Target, an exonuclease from Thermoprotei (possibly a single domain of it): MEEIYVVLNNVSSPQRLIDVARVVYAFKSSKVKGFAISKASGMAAQTGIPEVSRMAYKLRKSILILPSINDVIEIVKPDRVLMLVATDDAIDIGLVDLRGVKRLVVVAGGSDDAFTKAELALGEHIYIRSFSELPPPAAAVAVALCTLLKGVER

Starting binder: LIKLNPDYFILLPPDDDDEDDDEDDKKFDEALDKIMNGEEVEGPVVKGKDGIYLKIARTYILVSLN

Predicted starting complex, target first:
Amino acid sequence: MEEIYVVLNNVSSPQRLIDVARVVYAFKSSKVKGFAISKASGMAAQTGIPEVSRMAYKLRKSILILPSINDVIEIVKPDRVLMLVATDDAIDIGLVDLRGVKRLVVVAGGSDDAFTKAELALGEHIYIRSFSELPPPAAAVAVALCTLLKGVER
Amino acid sequence: LIKLNPDYFILLPPDDDDEDDDEDDKKFDEALDKIMNGEEVEGPVVKGKDGIYLKIARTYILVSLN
Repeated sequence: MEEIYVVLNNVSSPQRLIDVARVVYAFKSSKVKGFAISKASGMAAQTGIPEVSRMAYKLRKSILILPSINDVIEIVKPDRVLMLVATDDAIDIGLVDLRGVKRLVVVAGGSDDAFTKAELALGEHIYIRSFSELPPPAAAVAVALCTLLKGVER
Repeated sequence: LIKLNPDYFILLPPDDDDEDDDEDDKKFDEALDKIMNGEEVEGPVVKGKDGIYLKIARTYILVSLN
């Protein structure tokens, strides 16, 4: 696995958005290639997006502001899409085999009801068994990145 | 002059040899405010492999895909 893009979908809290951006941009690994925000609304769209765009600019990072997860897939063209969810069919992130994967998209939900049925069909359903319930998106992303990057170090 | 959609824009990192500049930071802040307010943004248009870009300060904003 050579590249990861993190997507935050359906976020309405500017603080949740800012926290995820800080987590993504704090990773030193060159494999963390981008951060995308899809379907932002409310104060996340009005105040959060300009703030994280300035953050990306100052840190010399990229940022993608897009209306949907479908738009992210069209731009990034990933080999696989992993969705961090608590659905019954979700598999343990520790069992994900990334051998042969070049470009990966990891999608976190920005709210409790982050995904429609149509959006859930866009990728593989993954859970983090260390949590008894789905944590705030910044924590979910941090743990997911650490797990997925450790899996490819060897 | 180009009007960008606040719900659809992509910022790319600057080239490695671009240096920080306080004037560029101000240009970026002004451009970003215009984007969020639905106002037109002005800058050099550059053609790349993936599409057409607008250069604002030391960053590039994707205008259209190939």

The site combined a target strand (Ile63 to Leu66), an adjoining loop bearing Arg60, and a helical face displaying Ile49, Pro50, Ser53, Arg54, Tyr57 and Lys58. The binder's first strand paired with the target strand, its helix lay against the helical face, and its loops approached Tyr57 and Arg60. All structures and binding outcomes here were computed with a model, not measured. Below, edited residues are always the binder's, and the residues they contact are the target's.

## Design 1

The edits were p.Asp7Glu/p.Leu11Arg/p.Arg58Tyr. Asp7 had grazed the target strand, Leu11 had packed on Ser53 and Ile63, and Arg58 had hydrogen-bonded to Tyr57. Computed binding fell sharply from the starting level. No reliable pose emerged, possibly because arginine brought charge against nonpolar Ile63.

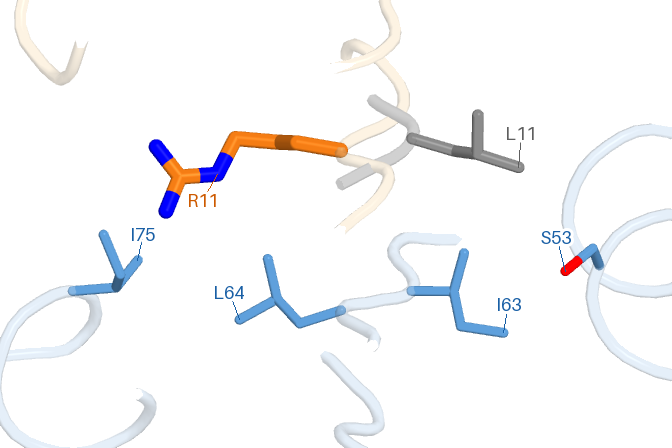
The p.Leu11Arg edit near Ser53, Ile63, Leu64 and Ile75, with the old side chain gray, the new one orange and target residues blue. Each close-up shows one of several predicted models, with close polar atoms joined by dashes; a bond that most other predictions lack is treated as absent in the text.

## Design 2

In p.Asp7Lys/p.Asp24Asn/p.Arg58Tyr, Asp7 had been peripheral, Asp24 had made a backbone hydrogen bond to Tyr57, and Arg58 had sat near the like-charged Arg60. Predicted binding was essentially unchanged, so the starting binder remained the running best. Asn24 kept the bond, Lys7 grazed Ile65, and Tyr58 packed on Tyr57 and Arg60. Removing the apparent repulsion brought no net gain in this combination.

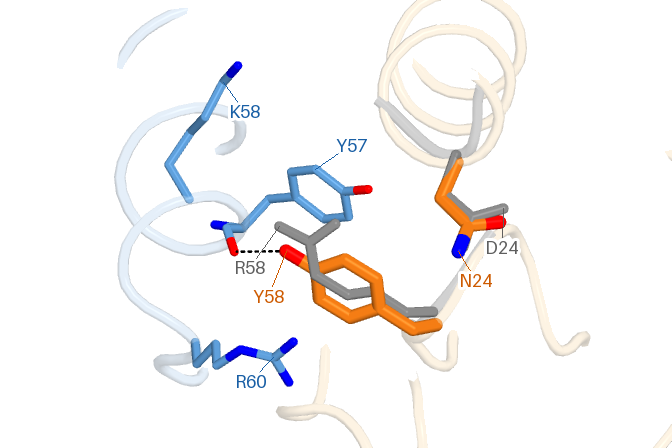
The p.Arg58Tyr/p.Asp24Asn edits beside Tyr57, Lys58 and Arg60.

## Design 3

Before p.Pro13Trp/p.Leu32Thr, Pro13 had rested on Lys61 and Ser62, and Leu32 on Pro50, Ser53 and Arg54. The pair was predicted to impair binding severely. The model could not place the binder confidently. Tryptophan may have crowded the target loop, or threonine may have left the helical face poorly covered.

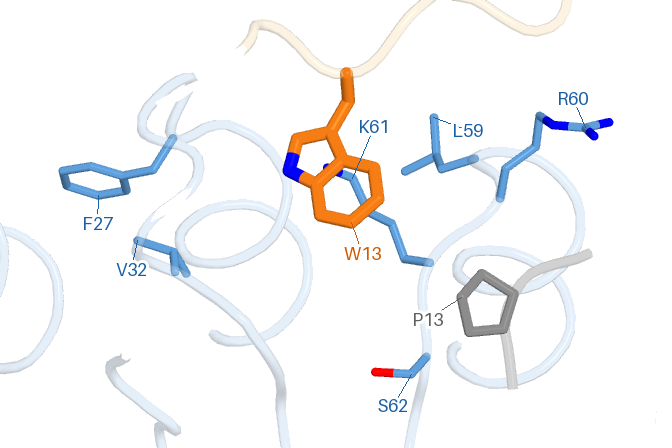
The p.Pro13Trp edit, overlaid on the earlier pose, near Phe27, Val32 and Leu59 to Ser62.

## Design 4

The edits p.Pro14Ser/p.Asp18Glu replaced a proline that packed on Arg60 and an aspartate with a backbone hydrogen bond to it. Computed binding rose greatly, and this became the running best. Ser14 only brushed Arg60, Glu18 kept the bond, and the binder's Pro13 now packed on that arginine. A more flexible loop may have settled better, although neither edit was tested alone.

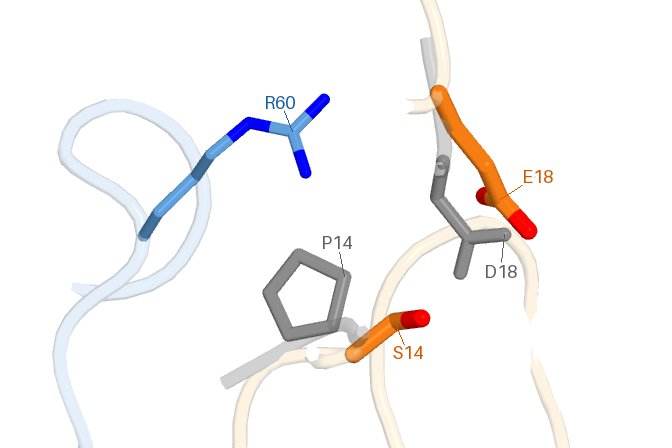
The p.Asp18Glu/p.Pro14Ser edits around Arg60.

## Design 5

With p.Leu11Glu/p.Asp24Met, the affected contacts were Leu11's packing on Ser53 and Ile63 and Asp24's backbone bond to Tyr57. The result was computed to be highly unfavorable, with no dependable pose. As in design 1, a charge at position 11 was a plausible cause, since burying one is costly.

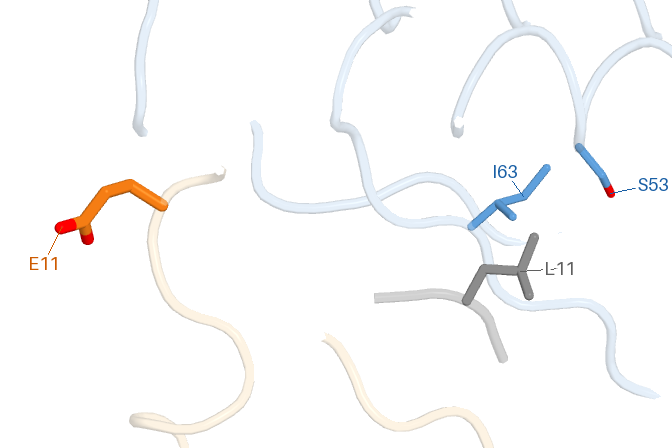
The p.Leu11Glu edit, overlaid on the earlier pose, beside Ser53 and Ile63.

## Design 6

The p.Asp20Ser/p.Ala57Ile edits altered a salt bridge to Arg60 and a small side chain packed on Tyr57. Predicted binding dropped steeply, and the binder's placement became uncertain. Serine could not supply the charge, and branched isoleucine may not have fitted where alanine had.

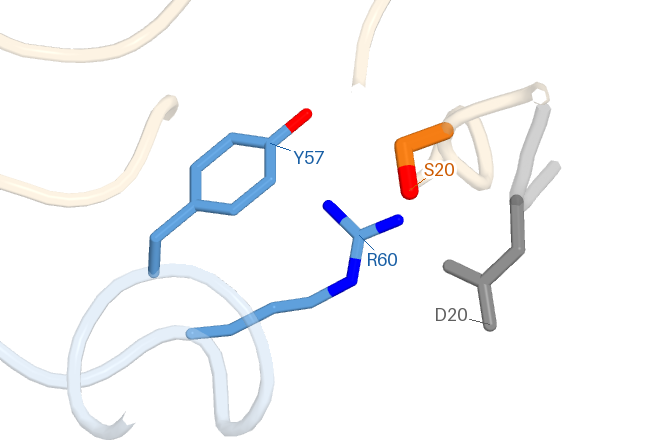
The p.Asp20Ser edit near Tyr57 and Arg60.

## Design 7

In p.Pro6Leu/p.Leu11Phe/p.Glu18Met, Pro6 had grazed Ile65, Leu11 had packed on Ser53 and Ile63, and Glu18 had made a backbone bond to Arg60. Together they were predicted to impair binding greatly. Phe11 preserved leucine's contacts, but Leu6 made no lasting contact, Met18 lost the bond, and the binder's Tyr8 left Pro67. The cost therefore seemed to arise away from position 11.

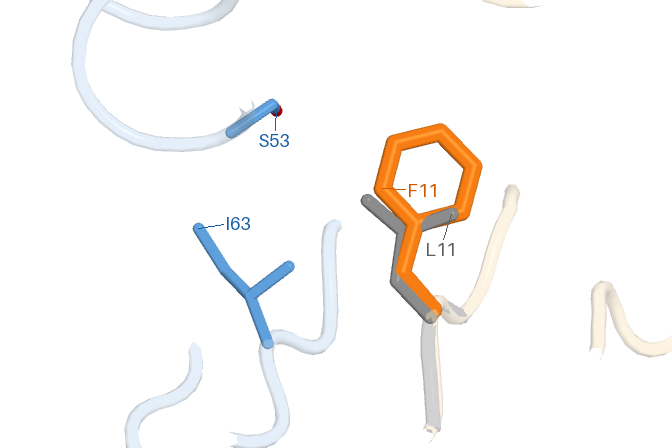
The p.Leu11Phe edit against Ser53 and Ile63.

## Design 8

Next came p.Asp7Glu/p.Phe9Leu/p.Arg58Gly. Asp7 had lain at the rim, Phe9 had packed on Ile49 and Ile65, and Arg58 had packed on Tyr57 and Arg60 despite sharing the latter's charge. Computed binding went up, and all three edits were carried forward.

Glu7 stayed peripheral, Leu9 kept the packing and backbone pairing with Ile65, and Gly58 made a backbone bond to Arg60. The binder's Glu18 and Asp20 lost their bonds to that arginine. A better fit at position 9 or relief of repulsion may have outweighed those losses.

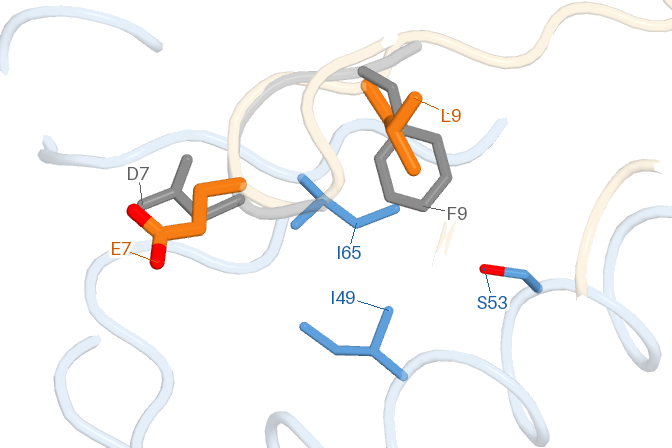
The p.Phe9Leu/p.Asp7Glu edits near Ile49, Ser53 and Ile65.

## Design 9

The edits p.Leu9Phe/p.Gly58Tyr replaced the leucine on Ile65 and the glycine bonded to Arg60. Predicted binding was far weaker than for the running best. Yet Phe9 regained Ile49, Tyr58 packed on Tyr57 and Arg60, and the binder's Glu18 recovered its bond. These added contacts did not explain the decline.

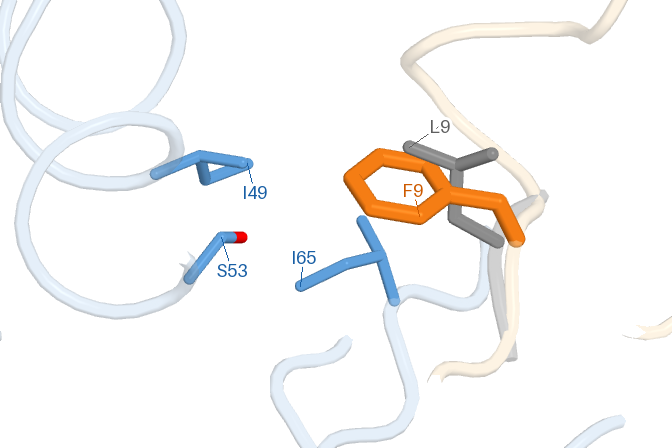
The p.Leu9Phe edit among Ile49, Ser53 and Ile65.

## Design 10

Before p.Leu11His/p.Phe28Tyr, Leu11 had packed on Ile63, and Phe28 on Ser53 and Tyr57. Computed binding went down heavily, and no convincing pose was found. Both edits put polar groups into packed positions, where shedding water may have gone unrepaid.

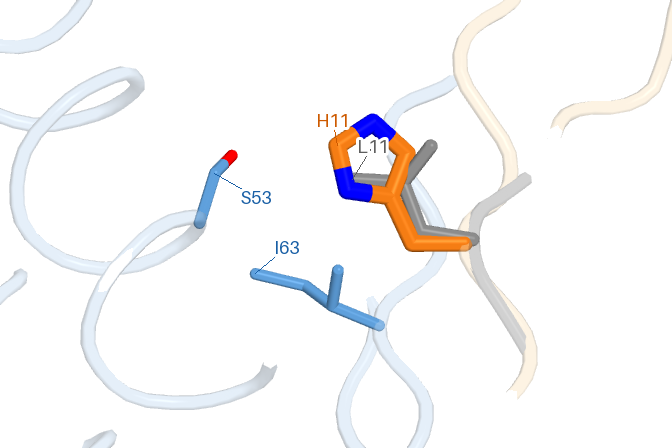
The p.Leu11His edit beside Ser53 and Ile63.

## Design 11

In p.Ser14Trp/p.Phe28Leu/p.Met36Leu, Ser14 had brushed Arg60, Phe28 had covered Ser53 and Tyr57, and Met36 had lain on Ile49 and Pro50. The combination was computed to be very unfavorable and gave no trustworthy pose. Bulk in the loop or shorter reach from the helix could each have been responsible.

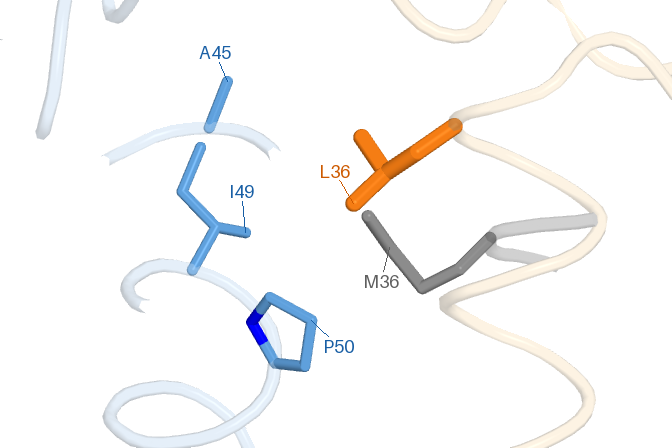
The p.Met36Leu edit near Ala45, Ile49 and Pro50.

## Design 12

The p.Glu18Gly/p.Ala57Met edits involved a glutamate now without a steady contact and an alanine just touching Tyr57 and Arg60. They were predicted to impair binding substantially. Gly18 stayed clear of the target and Met57 only grazed Tyr57, while the binder's Asp24 and Asp25 lost their hydrogen bonds to that tyrosine. Extra bulk or a looser loop may have disturbed these neighbors.

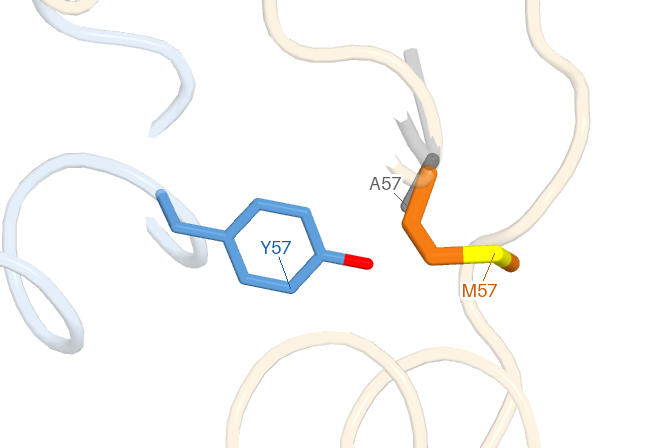
The p.Ala57Met edit beside Tyr57.

## Design 13

Ahead of p.Leu12Asp/p.Leu65Val, Leu12 had scarcely touched Ser62, and the binder's Leu65 had packed on Ile75. Computed binding fell a long way. Asp12 gained a hydrogen bond to Ser62, but the shorter Val65 hardly reached Ile75. Lost packing, or aspartate's poor suitability for strands, may have outweighed the new bond.

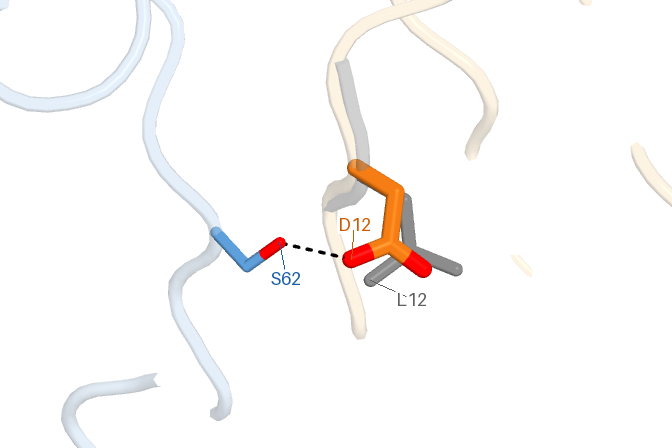
The p.Leu12Asp edit beside Ser62.

## Design 14

The edits p.Glu7Thr/p.Leu11Phe changed a rim residue skimming Ile65 to Pro67 and the leucine packed on Ile63. Predicted binding held about level, and design 8 remained the running best. Thr7 stayed marginal, while Phe11 kept the backbone pairing and packed on both Ser53 and Ile63. Position 11 apparently accepted a larger side chain if it was nonpolar.

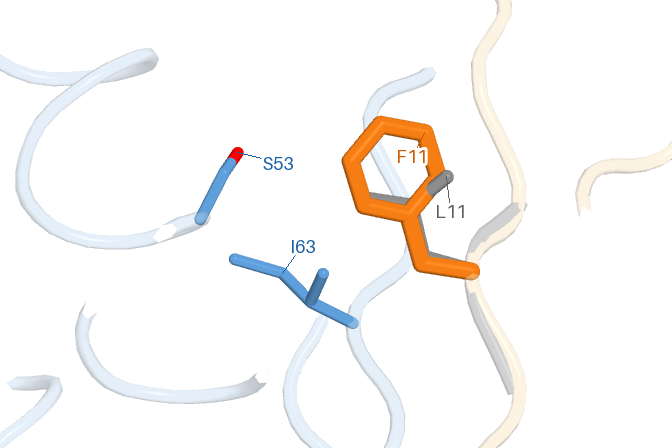
The p.Leu11Phe edit with Ser53 and Ile63.

## Design 15

The p.Leu9Phe/p.Ser14Pro edits restored two starting residues, replacing the leucine on Ile65 and the serine near Arg60. This was computed to be strongly unfavorable. Phe9 reached Ile49 and Pro14 packed on Arg60, but the binder's Leu11 lost its packing on Ile63, and Gly58 lost its bond. Phe9 was shared with design 9, which suggested, without proving, that leucine seated the strand better.

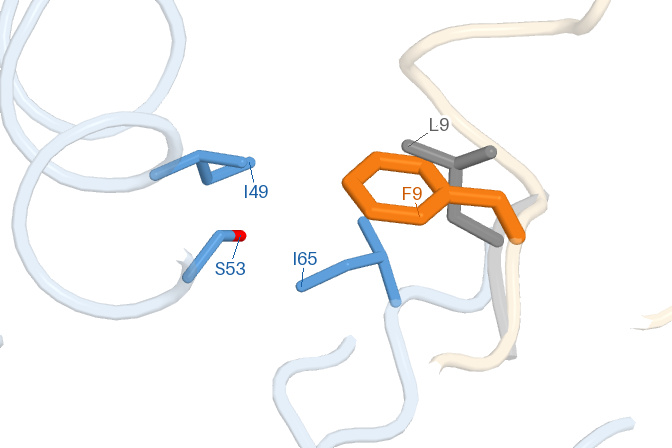
The p.Leu9Phe edit near Ile49, Ser53 and Ile65.

## Design 16

Before p.Phe28Tyr/p.Asp29Leu, Phe28 had packed on Ser53 and Tyr57, and Asp29 had formed a salt bridge with Arg54. Computed binding declined sharply. Tyr28 hydrogen-bonded to the Ser53 backbone, and Leu29 merely packed on Arg54. The lost charge pair was a plausible cause, although Tyr28 had also featured in the decline of design 10.

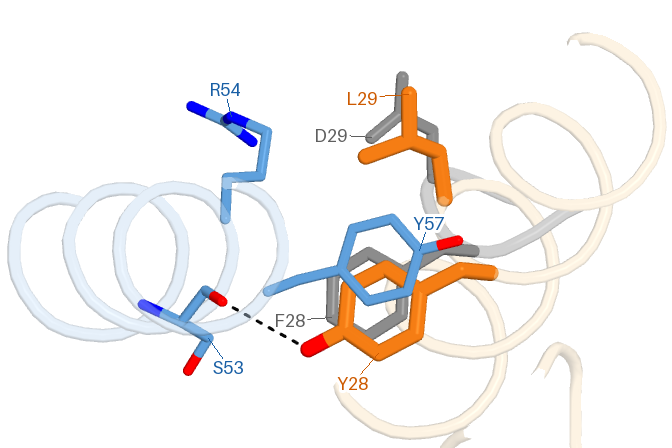
The p.Phe28Tyr/p.Asp29Leu edits against Ser53, Arg54 and Tyr57.

## Design 17

In p.Leu9Trp/p.Ile10Leu, Leu9 had rested on Ile65, and Ile10 on Leu64 and Ile75. The edits were predicted to impair binding severely, leaving the pose unresolved. Tryptophan may have been too large, and leucine lacked the beta branching that suits isoleucine to strands.

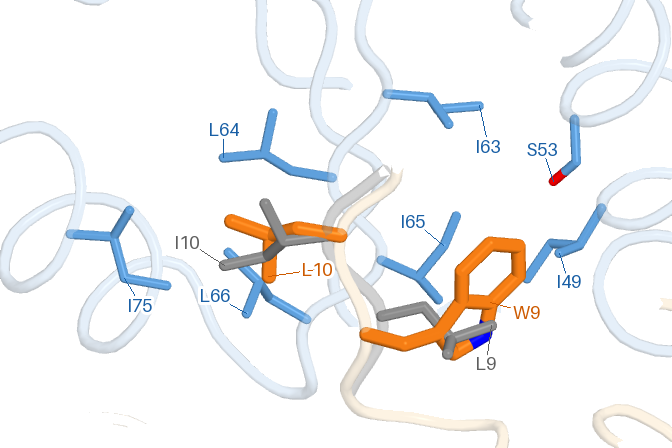
The p.Leu9Trp/p.Ile10Leu edits near Ile49, Ser53, Ile63 to Leu66 and Ile75.

## Design 18

The edits p.Leu9Gln/p.Leu12His replaced leucines that packed on Ile65 and grazed Ser62, respectively. Predicted binding dropped far below the running best, without a credible pose. Making the strand more polar probably suited the target's nonpolar surface poorly.

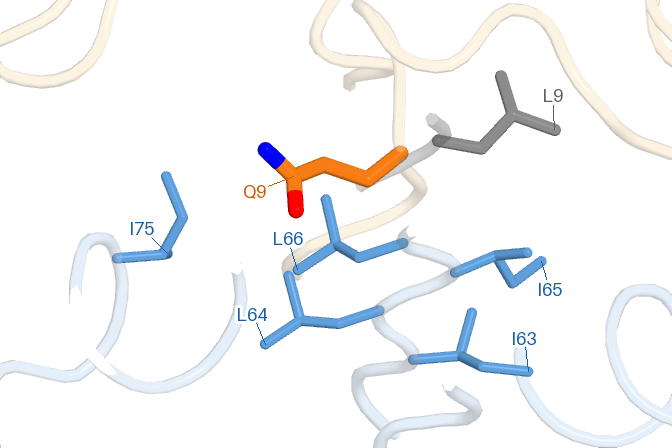
The p.Leu9Gln edit near Ile63 to Leu66 and Ile75.

## Design 19

Before p.Asp24Asn/p.Gly58Tyr, Asp24 had made a backbone hydrogen bond to Tyr57, and Gly58 one to Arg60. The pair was predicted to improve binding and became the running best.

Asn24 only brushed Tyr57, and the binder's Asp25 lost its hydrogen bonds there. However, Tyr58 packed on Tyr57 and Arg60, the binder's Ala57 packed on Tyr57 again, and Glu18 and Asp20 regained their bonds to Arg60. The ring may have organized this corner. Its benefit seemed to depend on context, since designs 2 and 9 had carried Tyr58 without a gain, both alongside Phe9.

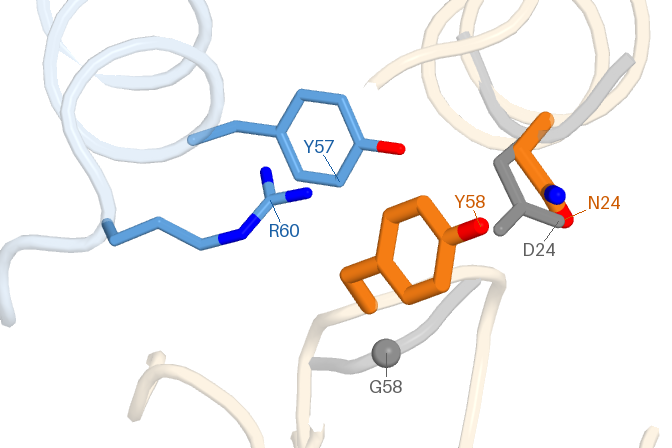
The p.Gly58Tyr/p.Asp24Asn edits beside Tyr57 and Arg60.

## The overall best

Design 19 was the best overall, with a confidently modelled interface and far stronger predicted binding than the start. It carried p.Asp7Glu/p.Phe9Leu/p.Pro14Ser/p.Asp18Glu/p.Asp24Asn/p.Arg58Tyr.

Final binder: LIKLNPEYLILLPSDDDEEDDDENDKKFDEALDKIMNGEEVEGPVVKGKDGIYLKIAYTYILVSLN

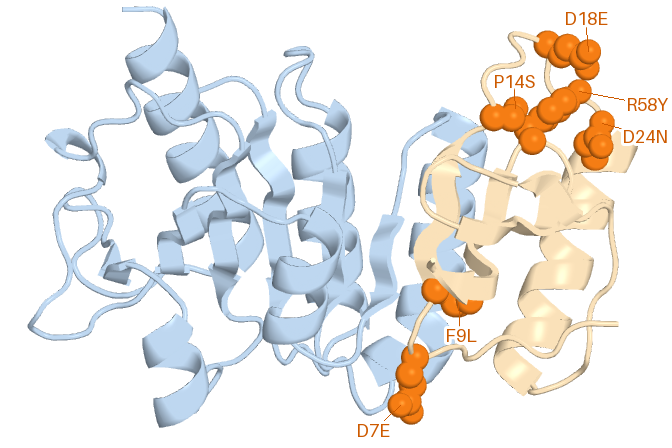
The final complex, with the target pale blue, the binder pale orange and side chains differing from the start as orange spheres.

Because edits always came in groups, preferences at single positions remained inferences. The predictions favored a nonpolar binder strand paired with the target's Ile63 and Ile65, with leucine at 9, isoleucine at 10 and leucine or phenylalanine at 11, flanked by Tyr8 and Pro13. On the binder's helix, they favored keeping Phe28, Leu32 and Met36 against the target's helical face, with aspartates at 25, 29 and 33 meeting the target's Lys58 and Arg54. Around the target's Tyr57 and Arg60, they favored serine at binder position 14, acids at 18 and 20, a small residue at 57 and, alongside Leu9 and Asn24, tyrosine at 58.

The predictions disfavored designs with polar or charged residues at binder positions 9, 11 or 12, tryptophan at 9, 13 or 14, more bulk at 57, shorter side chains at 28, 32, 36 or 65, or no acid at 20 or 29.